The target is a DUF2249 domain-containing protein from Chromatiales, or possibly one domain of it: MEIRLDVRDLPPPEPMQQVLDRLPELAPGDLLRMLHRRDPYPLYPILKDMGFAHTVRHRLEVPFEILIWRADGPVPDAVRNEQPGAGS

The starting binder is a 120-residue nanobody: QVQLVESGGGVVQPGRSLRLSCAASGFTFIVLAQGWYRQAPGKQRELVASILDKLDLTNYADSVKGRFTISRDNSKNTMYLQMNSLKPEDTAVYYCAKYVLGGDDIELYWGQGTQVTVSS

Here is the predicted structure of the unmutated complex.
């Protein structure tokens, strides 16, 4: 399952709060895809401490797409398809 | 000014229990996440247990699963770590930490630590 979260037009601190509110919905193998205007660096230590992995993609006009998934589950296909060698 | 004070550490025999407390004082806006960390002599600080403040989502280090429980009492602004079936390997200085929203920034606050020693 994929959860899509577009926070590009939300003022701080709502992007941080919304992503954290959605974390409990992720089962192993699920993906959260967040669209953000900035790279939310302060989020990443919290994700790690809560048992989530992430990767950041830079997309034209997005510009930041952050993929988040449970570290104790399989890596989602969308993450593997972008990381050479990760899922092949 | 936010201050975190750990208490409840001590010296106990293997198999016994301790309960750590982390009391926060000062002006705190929003706590996003908080947890317990430990550092044994000669080792790096490691996560023991964490909780996402709003939603009761918890995470535990594999070495403590089933033995330790993190909890909170919002009315006392206090976080707890119940440590059961203690082992010599649990000997460490235990720290609490909180990720806090301060305006637009996230601040990480640490306590000063409390010693837990498990020995026969």
């Amino acid at each position: 399952m994929e959860i899509r979260l577009d926070v590009r037009d939300l003022p701080p601190p709502e992007p941080m709060q919304q992503v954290l509110d959605r974390l409990p919905e992720l089962a192993p193998g699920d993906l959260l895809r967040m669209l953000h205007r900035r790279d939310p660096y302060p989020l990443y230590p919290i994700l790690k401490d809560m048992g989530f992995a992430h990767t950041v993609r830079h997309r034209l006009e997005v510009p930041f797409e952050i993929l988040i998934w449970r570290a104790d589950g399989p890596v989602p296909d969308a993450v593997r398809n972008e990381q050479p060698g990760a899922g092949s | 000014q936010v201050q975190l004070v750990e208490s409840g550490g001590g010296v106990v025999q293997p198999g016994r229990s301790l309960r750590l407390s982390c009391a926060a004082s000062g002006f705190t806006f929003i706590v996003l996440a908080q947890g317990w960390y430990r550092q044994a002599p000669g080792k790096q600080r490691e996560l023991v247990a964490s909780i996402l403040d709003k939603l009761d989502l918890t995470n535990y280090a594999d070495s403590v699963k089933g033995r330790f429980t993190i909890s909170r009492d919002n009315s006392k602004n206090t976080m707890y770590l119940q440590m059961n079936s203690l082992k010599p390997e649990d000997t460490a200085v235990y720290y609490c930490a909180k990720y806090v929203l301060g305006g637009d920034d996230i601040e990480l606050y640490w306590g000063q630590g409390t010693q837990v020693t498990v020995s026969s």

The site is mostly helical. On the target, one stretch supplies M16, Q17, L20, D21, L23 and P24, and another supplies P42, P45, I46, K48, D49 and M50. Loop residues P12, P13 and G51 and strand residue F52 complete the surface. Below, target residues are always identified as such, and all others belong to the nanobody. Numbering is sequential along each chain and follows no antibody scheme.

Every structure and outcome here is a computational prediction, and none comes from an experiment. Each mutant is built on and compared with the baseline, the best design so far, which at first is the starting nanobody.

N59W replaces a CDR2 asparagine that hydrogen-bonds to the backbone of target D49 and rests against target M50. The mutant underperforms badly in silico. The model cannot place it reliably, plausibly because tryptophan is too bulky to reproduce the small amide's approach to the backbone.

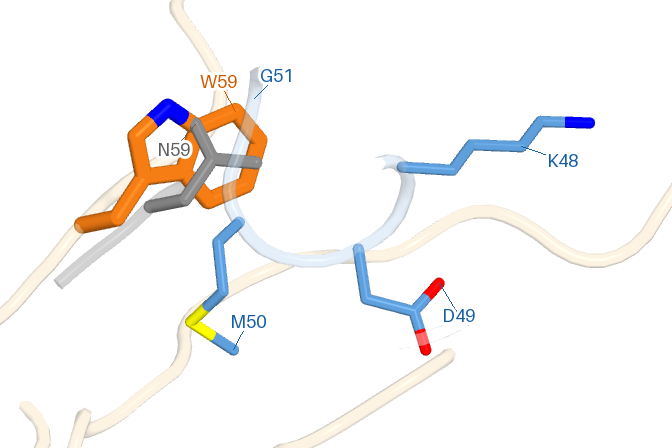
N59W beside target K48, D49, M50 and G51, with the old side chain in gray, the new one in orange and target residues in blue. Here and below, any dashes link polar atoms that lie close in one sampled model; some don't hold up in repeat predictions, and the text doesn't count them.

K54H/D104I changes a CDR2 lysine that forms a salt bridge with target D21, and a CDR3 aspartate that grazes target P12. Binding is predicted to be weaker. H54 still hydrogen-bonds to target D21, while I104 makes no lasting contact. Histidine is mostly neutral, so losing the charge pair is a likely cost, although the two mutations are not separated.

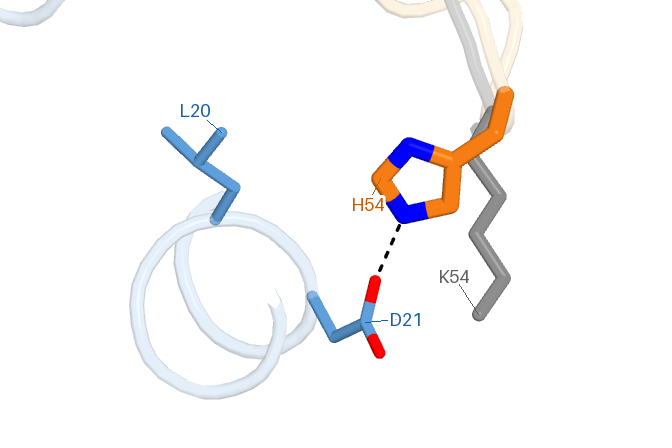
K54H next to target L20 and D21.

L52V/N59T alters two CDR2 residues: the leucine lying against target L20 and M50, and the asparagine bonded to the backbone of target D49. By the model, this mutant is far less likely to bind. No dependable pose emerges. Both replacements are shorter and beta-branched, and either may fail to reach its partners.

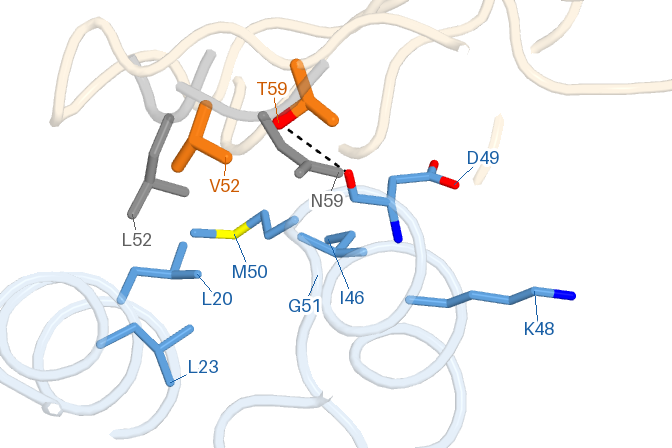
L52V/N59T among target L20, L23, I46, D49 and M50.

K54E/T58R reverses the charge facing target D21 and puts arginine at a CDR2 position that only brushes target M50. Predicted binding is much weaker. The geometry of the complex is uncertain, but repulsion between E54 and the target aspartate is a reasonable suspect.

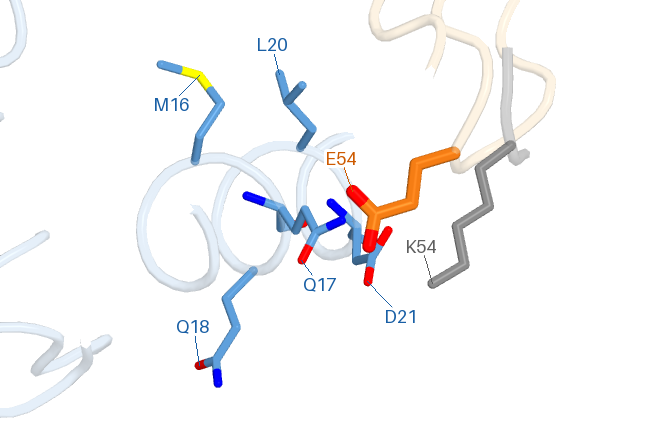
K54E laid onto the baseline pose, near target Q17, L20 and D21.

K54Q/T58S gives the same positions neutral polar side chains, in place of the lysine paired with target D21 and the threonine near target M50. It falls far below the baseline in silico, with no settled binding mode. Every replacement of K54 comes with a second mutation, yet together they suggest that a positive charge matters here.

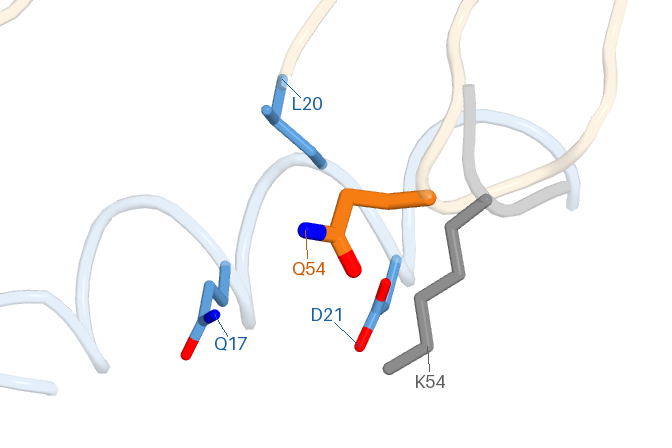
K54Q overlaid on the baseline pose, with target Q17, L20 and D21.

G102V adds a side chain at a CDR3 position that has no consistent contact with the target. The mutant is predicted to bind more tightly and becomes the baseline. V102 has no regular partner either, so contacts do not explain the gain. Valine may restrict a flexible loop to a more useful shape.

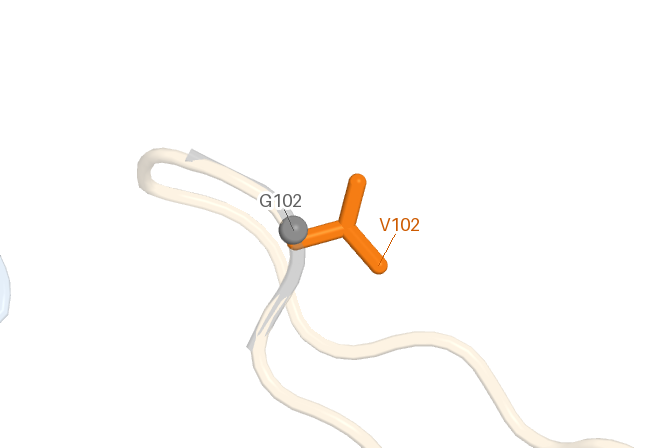
G102V, with no target residue close enough to draw.

I30R/D104Y changes a CDR1 isoleucine that skims target Q17 and the CDR3 aspartate, which now lies against target P12. It outperforms the baseline in silico, and both mutations are carried forward. R30 touches target P13 and Q17 only lightly, while Y104 sits on target P12. An aromatic ring should suit proline better than a carboxylate does, though the benefit could come from either mutation.

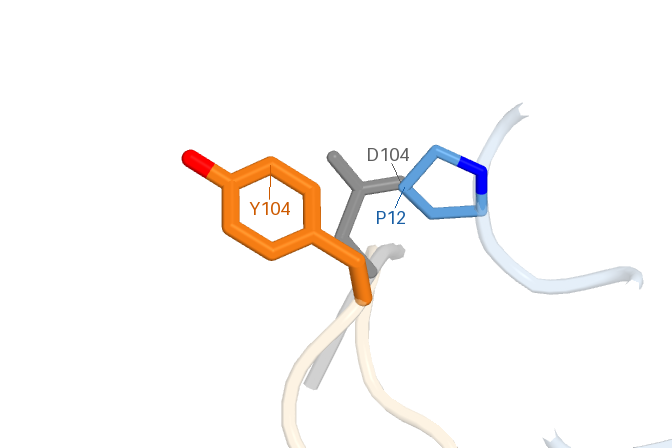
D104Y beside target P12.

S50R replaces a small CDR2 serine that hydrogen-bonds to the backbone of target D49. The model rates binding as much less likely and finds no convincing pose. A nearby aspartate might seem to invite arginine, but the serine's partner is the main chain, and there is probably no room for a long side chain.

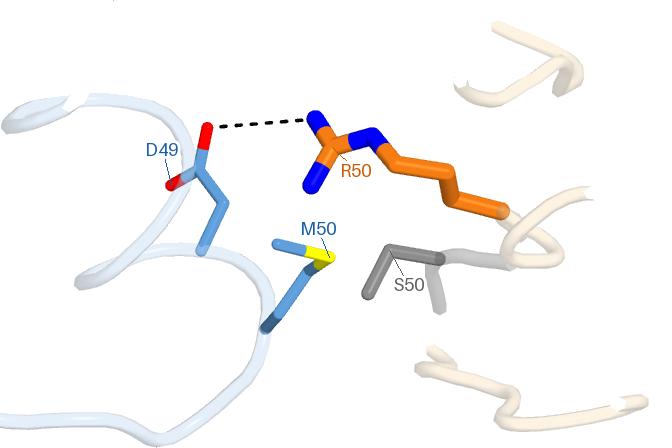
S50R near target D49 and M50.

R30H/N59R exchanges the arginine at the edge of target P13 and Q17, along with the asparagine that meets target D49 and M50. This mutant is predicted to bind far more weakly. H30 just reaches target Q17. R59 bonds to the backbone of target K48 instead of D49 and lies against target M50 and G51, while L57 loses target L23 and P24. The longer residue at 59 may displace CDR2, consistent with a preference for asparagine there.

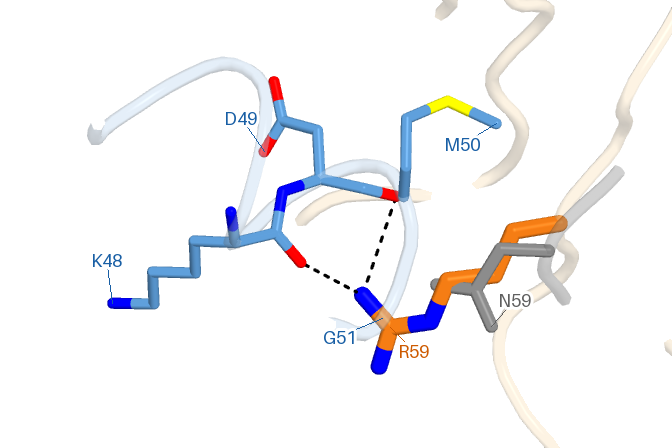
N59R with target K48, D49, M50 and G51.

Y99L removes a CDR3 tyrosine that covers target P45, I46 and D49 and hydrogen-bonds to that aspartate. In silico it underperforms by a wide margin, and its placement is unresolved. Leucine is hydrophobic but has neither the broad ring nor the hydroxyl, so the position probably needs more than nonpolar bulk.

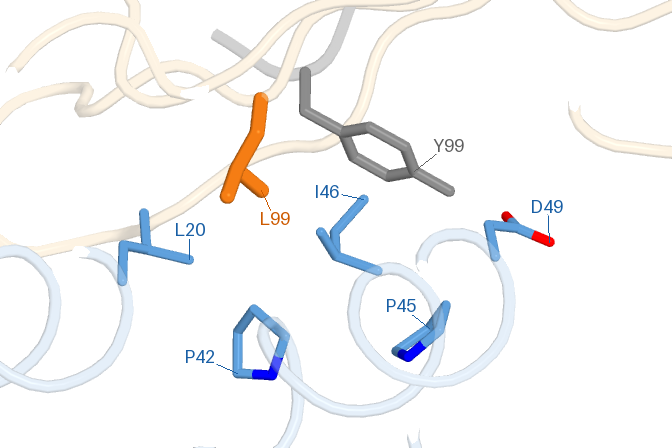
Y99L among target P42, P45, I46 and D49.

L52H puts a polar ring in place of the leucine that, in this baseline, rests on target M50. The prediction is for weaker binding. H52 trades that contact for a hydrogen bond to the backbone of target L20. Elsewhere, R30 gains a salt bridge with target D21 and A33 meets target M50, but L32 leaves target I46. The new interactions apparently do not repay the lost packing and the cost of burying a polar group.

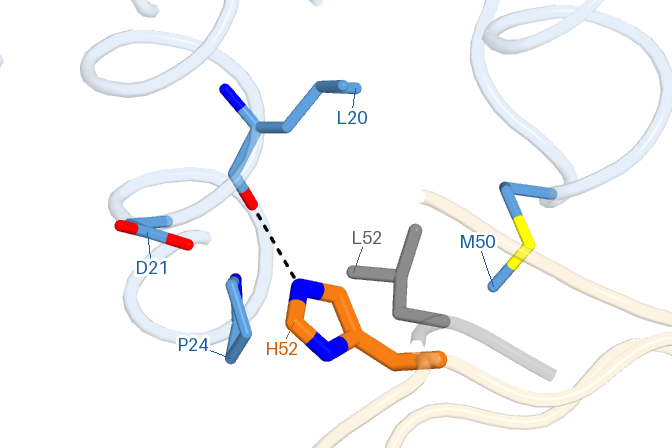
L52H near target L20, D21, P24 and M50.

L52Q/L101I changes the same leucine on target M50, plus a CDR3 leucine on target P13. Binding becomes far less likely, by the model, which offers no trustworthy arrangement. A polar amide may suit the surroundings of position 52 poorly, but a contribution from L101I cannot be excluded.

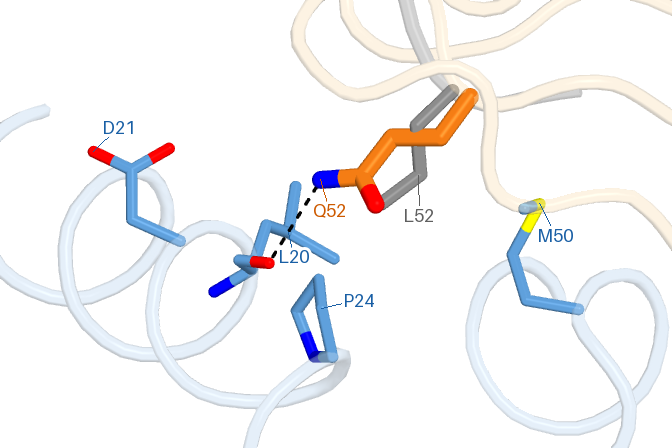
L52Q with target L20, D21, P24 and M50.

L52M/Y99N keeps a hydrophobic residue opposite target M50 and swaps the tyrosine spanning target P45, I46 and D49 for a short amide. The mutant strongly underperforms in silico. There are no reliable contacts to inspect. Given Y99L, losing the tyrosine could be enough, so methionine's own effect at 52 remains open.

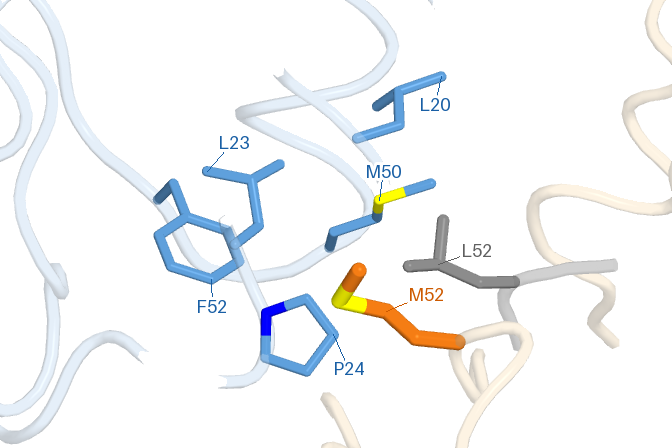
L52M among target L20, L23, P24, M50 and F52.

L32I/I106L swaps two residues for their isomers. L32 in CDR1 contacts target L20 and I46, and I106 in CDR3 contacts target M16, P42 and I46. Much weaker binding is predicted. I32 now only grazes its partners, and L106 loses target M16. S50 adds packing against target D49, but L57 comes away from target L23 and P24. Since size and hydrophobicity are essentially unchanged, side-chain shape is the likely cause.

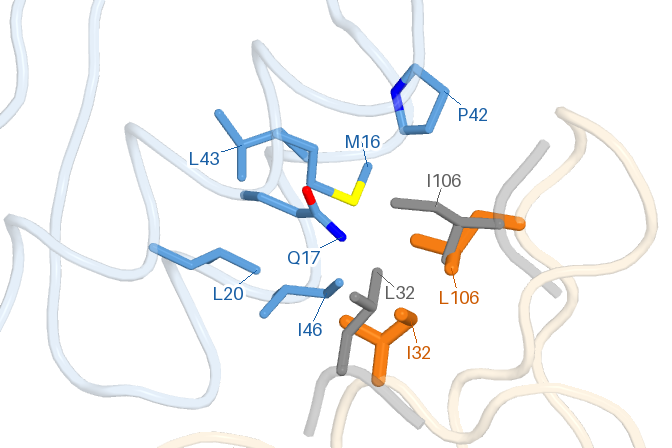
L32I/I106L beside target M16, L20, P42 and I46.

L55G/I106V removes a CDR2 side chain lying on target D21 and P24, and shortens the isoleucine on target M16, P42 and I46. By the model, this mutant is more likely to bind, and it takes over as the baseline. G55 has no persistent contact and V106 keeps only target P42, but L32 now reaches target M16 and L52 reaches target P24. Trimming may let these neighbors settle against the target, though neither mutation is tested alone.

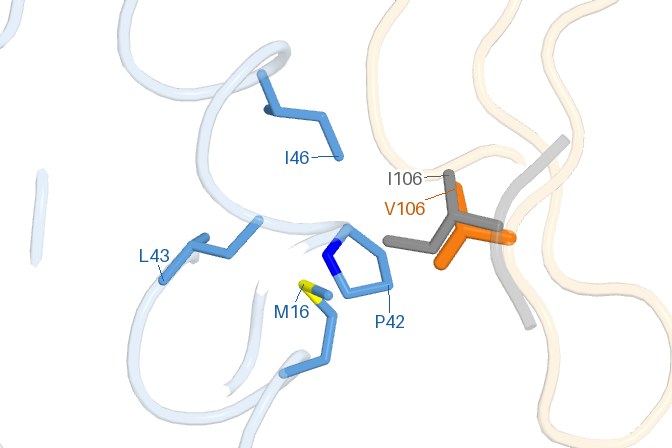
I106V with target M16, P42, L43 and I46.

Y99I/Y104A replaces two CDR3 tyrosines, the first engaging target P45, I46 and D49, the second now covering target P12 and P13. Predicted binding drops sharply. I99 retains only target I46, and A104 scarcely reaches the prolines. L52, K54 and V106 gain packing on target L23, D21 and M16, respectively, but L32 loses target M16 and I46, and L57 loses target L23. The missing rings and hydrogen bond probably outweigh the gains.

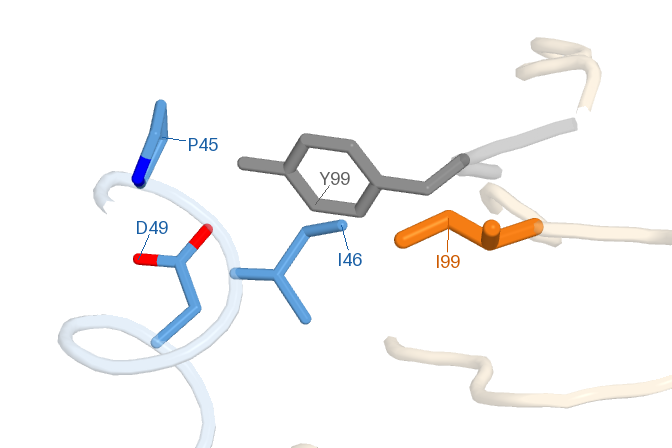
Y99I, from Y99I/Y104A, beside target P45, I46 and D49.

D56Y/Y99I changes a CDR2 aspartate resting on target P24, together with the tyrosine bonded to target D49. It greatly underperforms the baseline in silico. Y56 finds no stable partner, and I99 again holds only target I46. R30 pairs with target D21, A33 meets target M50 and L52 meets target L23, while L32 and L57 lose the same contacts as in the previous mutant. That repetition points to the shared Y99I and suggests that the tyrosine helps seat the wider interface.

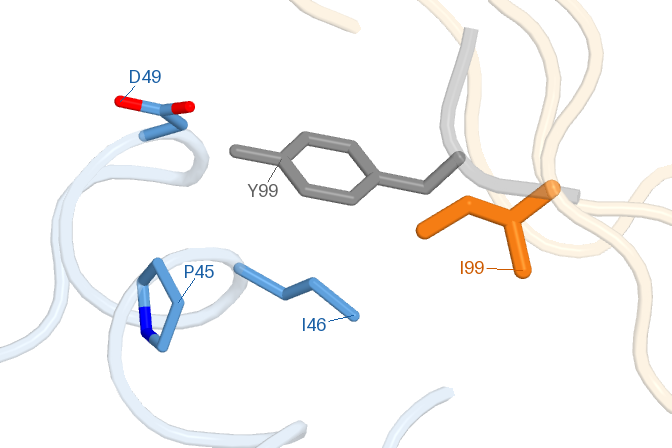
Y99I, from D56Y/Y99I, beside target P45, I46 and D49.

The best design overall is I30R/L55G/G102V/D104Y/I106V, which far outperforms the starting nanobody in silico and has a confidently modelled interface: QVQLVESGGGVVQPGRSLRLSCAASGFTFRVLAQGWYRQAPGKQRELVASILDKGDLTNYADSVKGRFTISRDNSKNTMYLQMNSLKPEDTAVYYCAKYVLVGYDVELYWGQGTQVTVSS

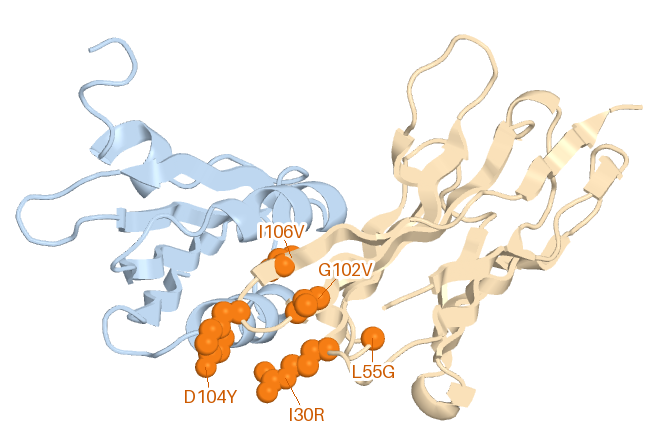
The final complex, with the target in pale blue, the nanobody in pale orange and the side chains that differ from the start as orange spheres.

The predictions favor a binder that surrounds target D49 with hydrogen bonds: Y99 and framework Y37 bond to it, the compact S50 and N59 engage its backbone, and framework L47 lies alongside. They also favor a positive charge at 54, facing target D21. Leucines supply much of the nonpolar fit, with L32 on target M16, L20 and I46, L52 on target P24 and M50, and L57 on target L23, P24, M50 and F52. CDR3 covers the target's other prolines, placing Y99 on P45, L101 on P13, Y104 on P12 and P13, and V106 on P42. Valine is preferred to glycine at 102 despite lacking a steady contact, whereas R30 with Y104, and G55 with V106, are supported only as pairs.

The predictions argue against bulky residues at 50 or 59, a polar residue at 52 and loss of the tyrosine at 99. With less certainty, they also disfavor removing the positive charge at 54 and beta-branching at 32. Around the central contacts, a side chain that fits appears to count for more than an extra hydrogen bond or salt bridge nearby.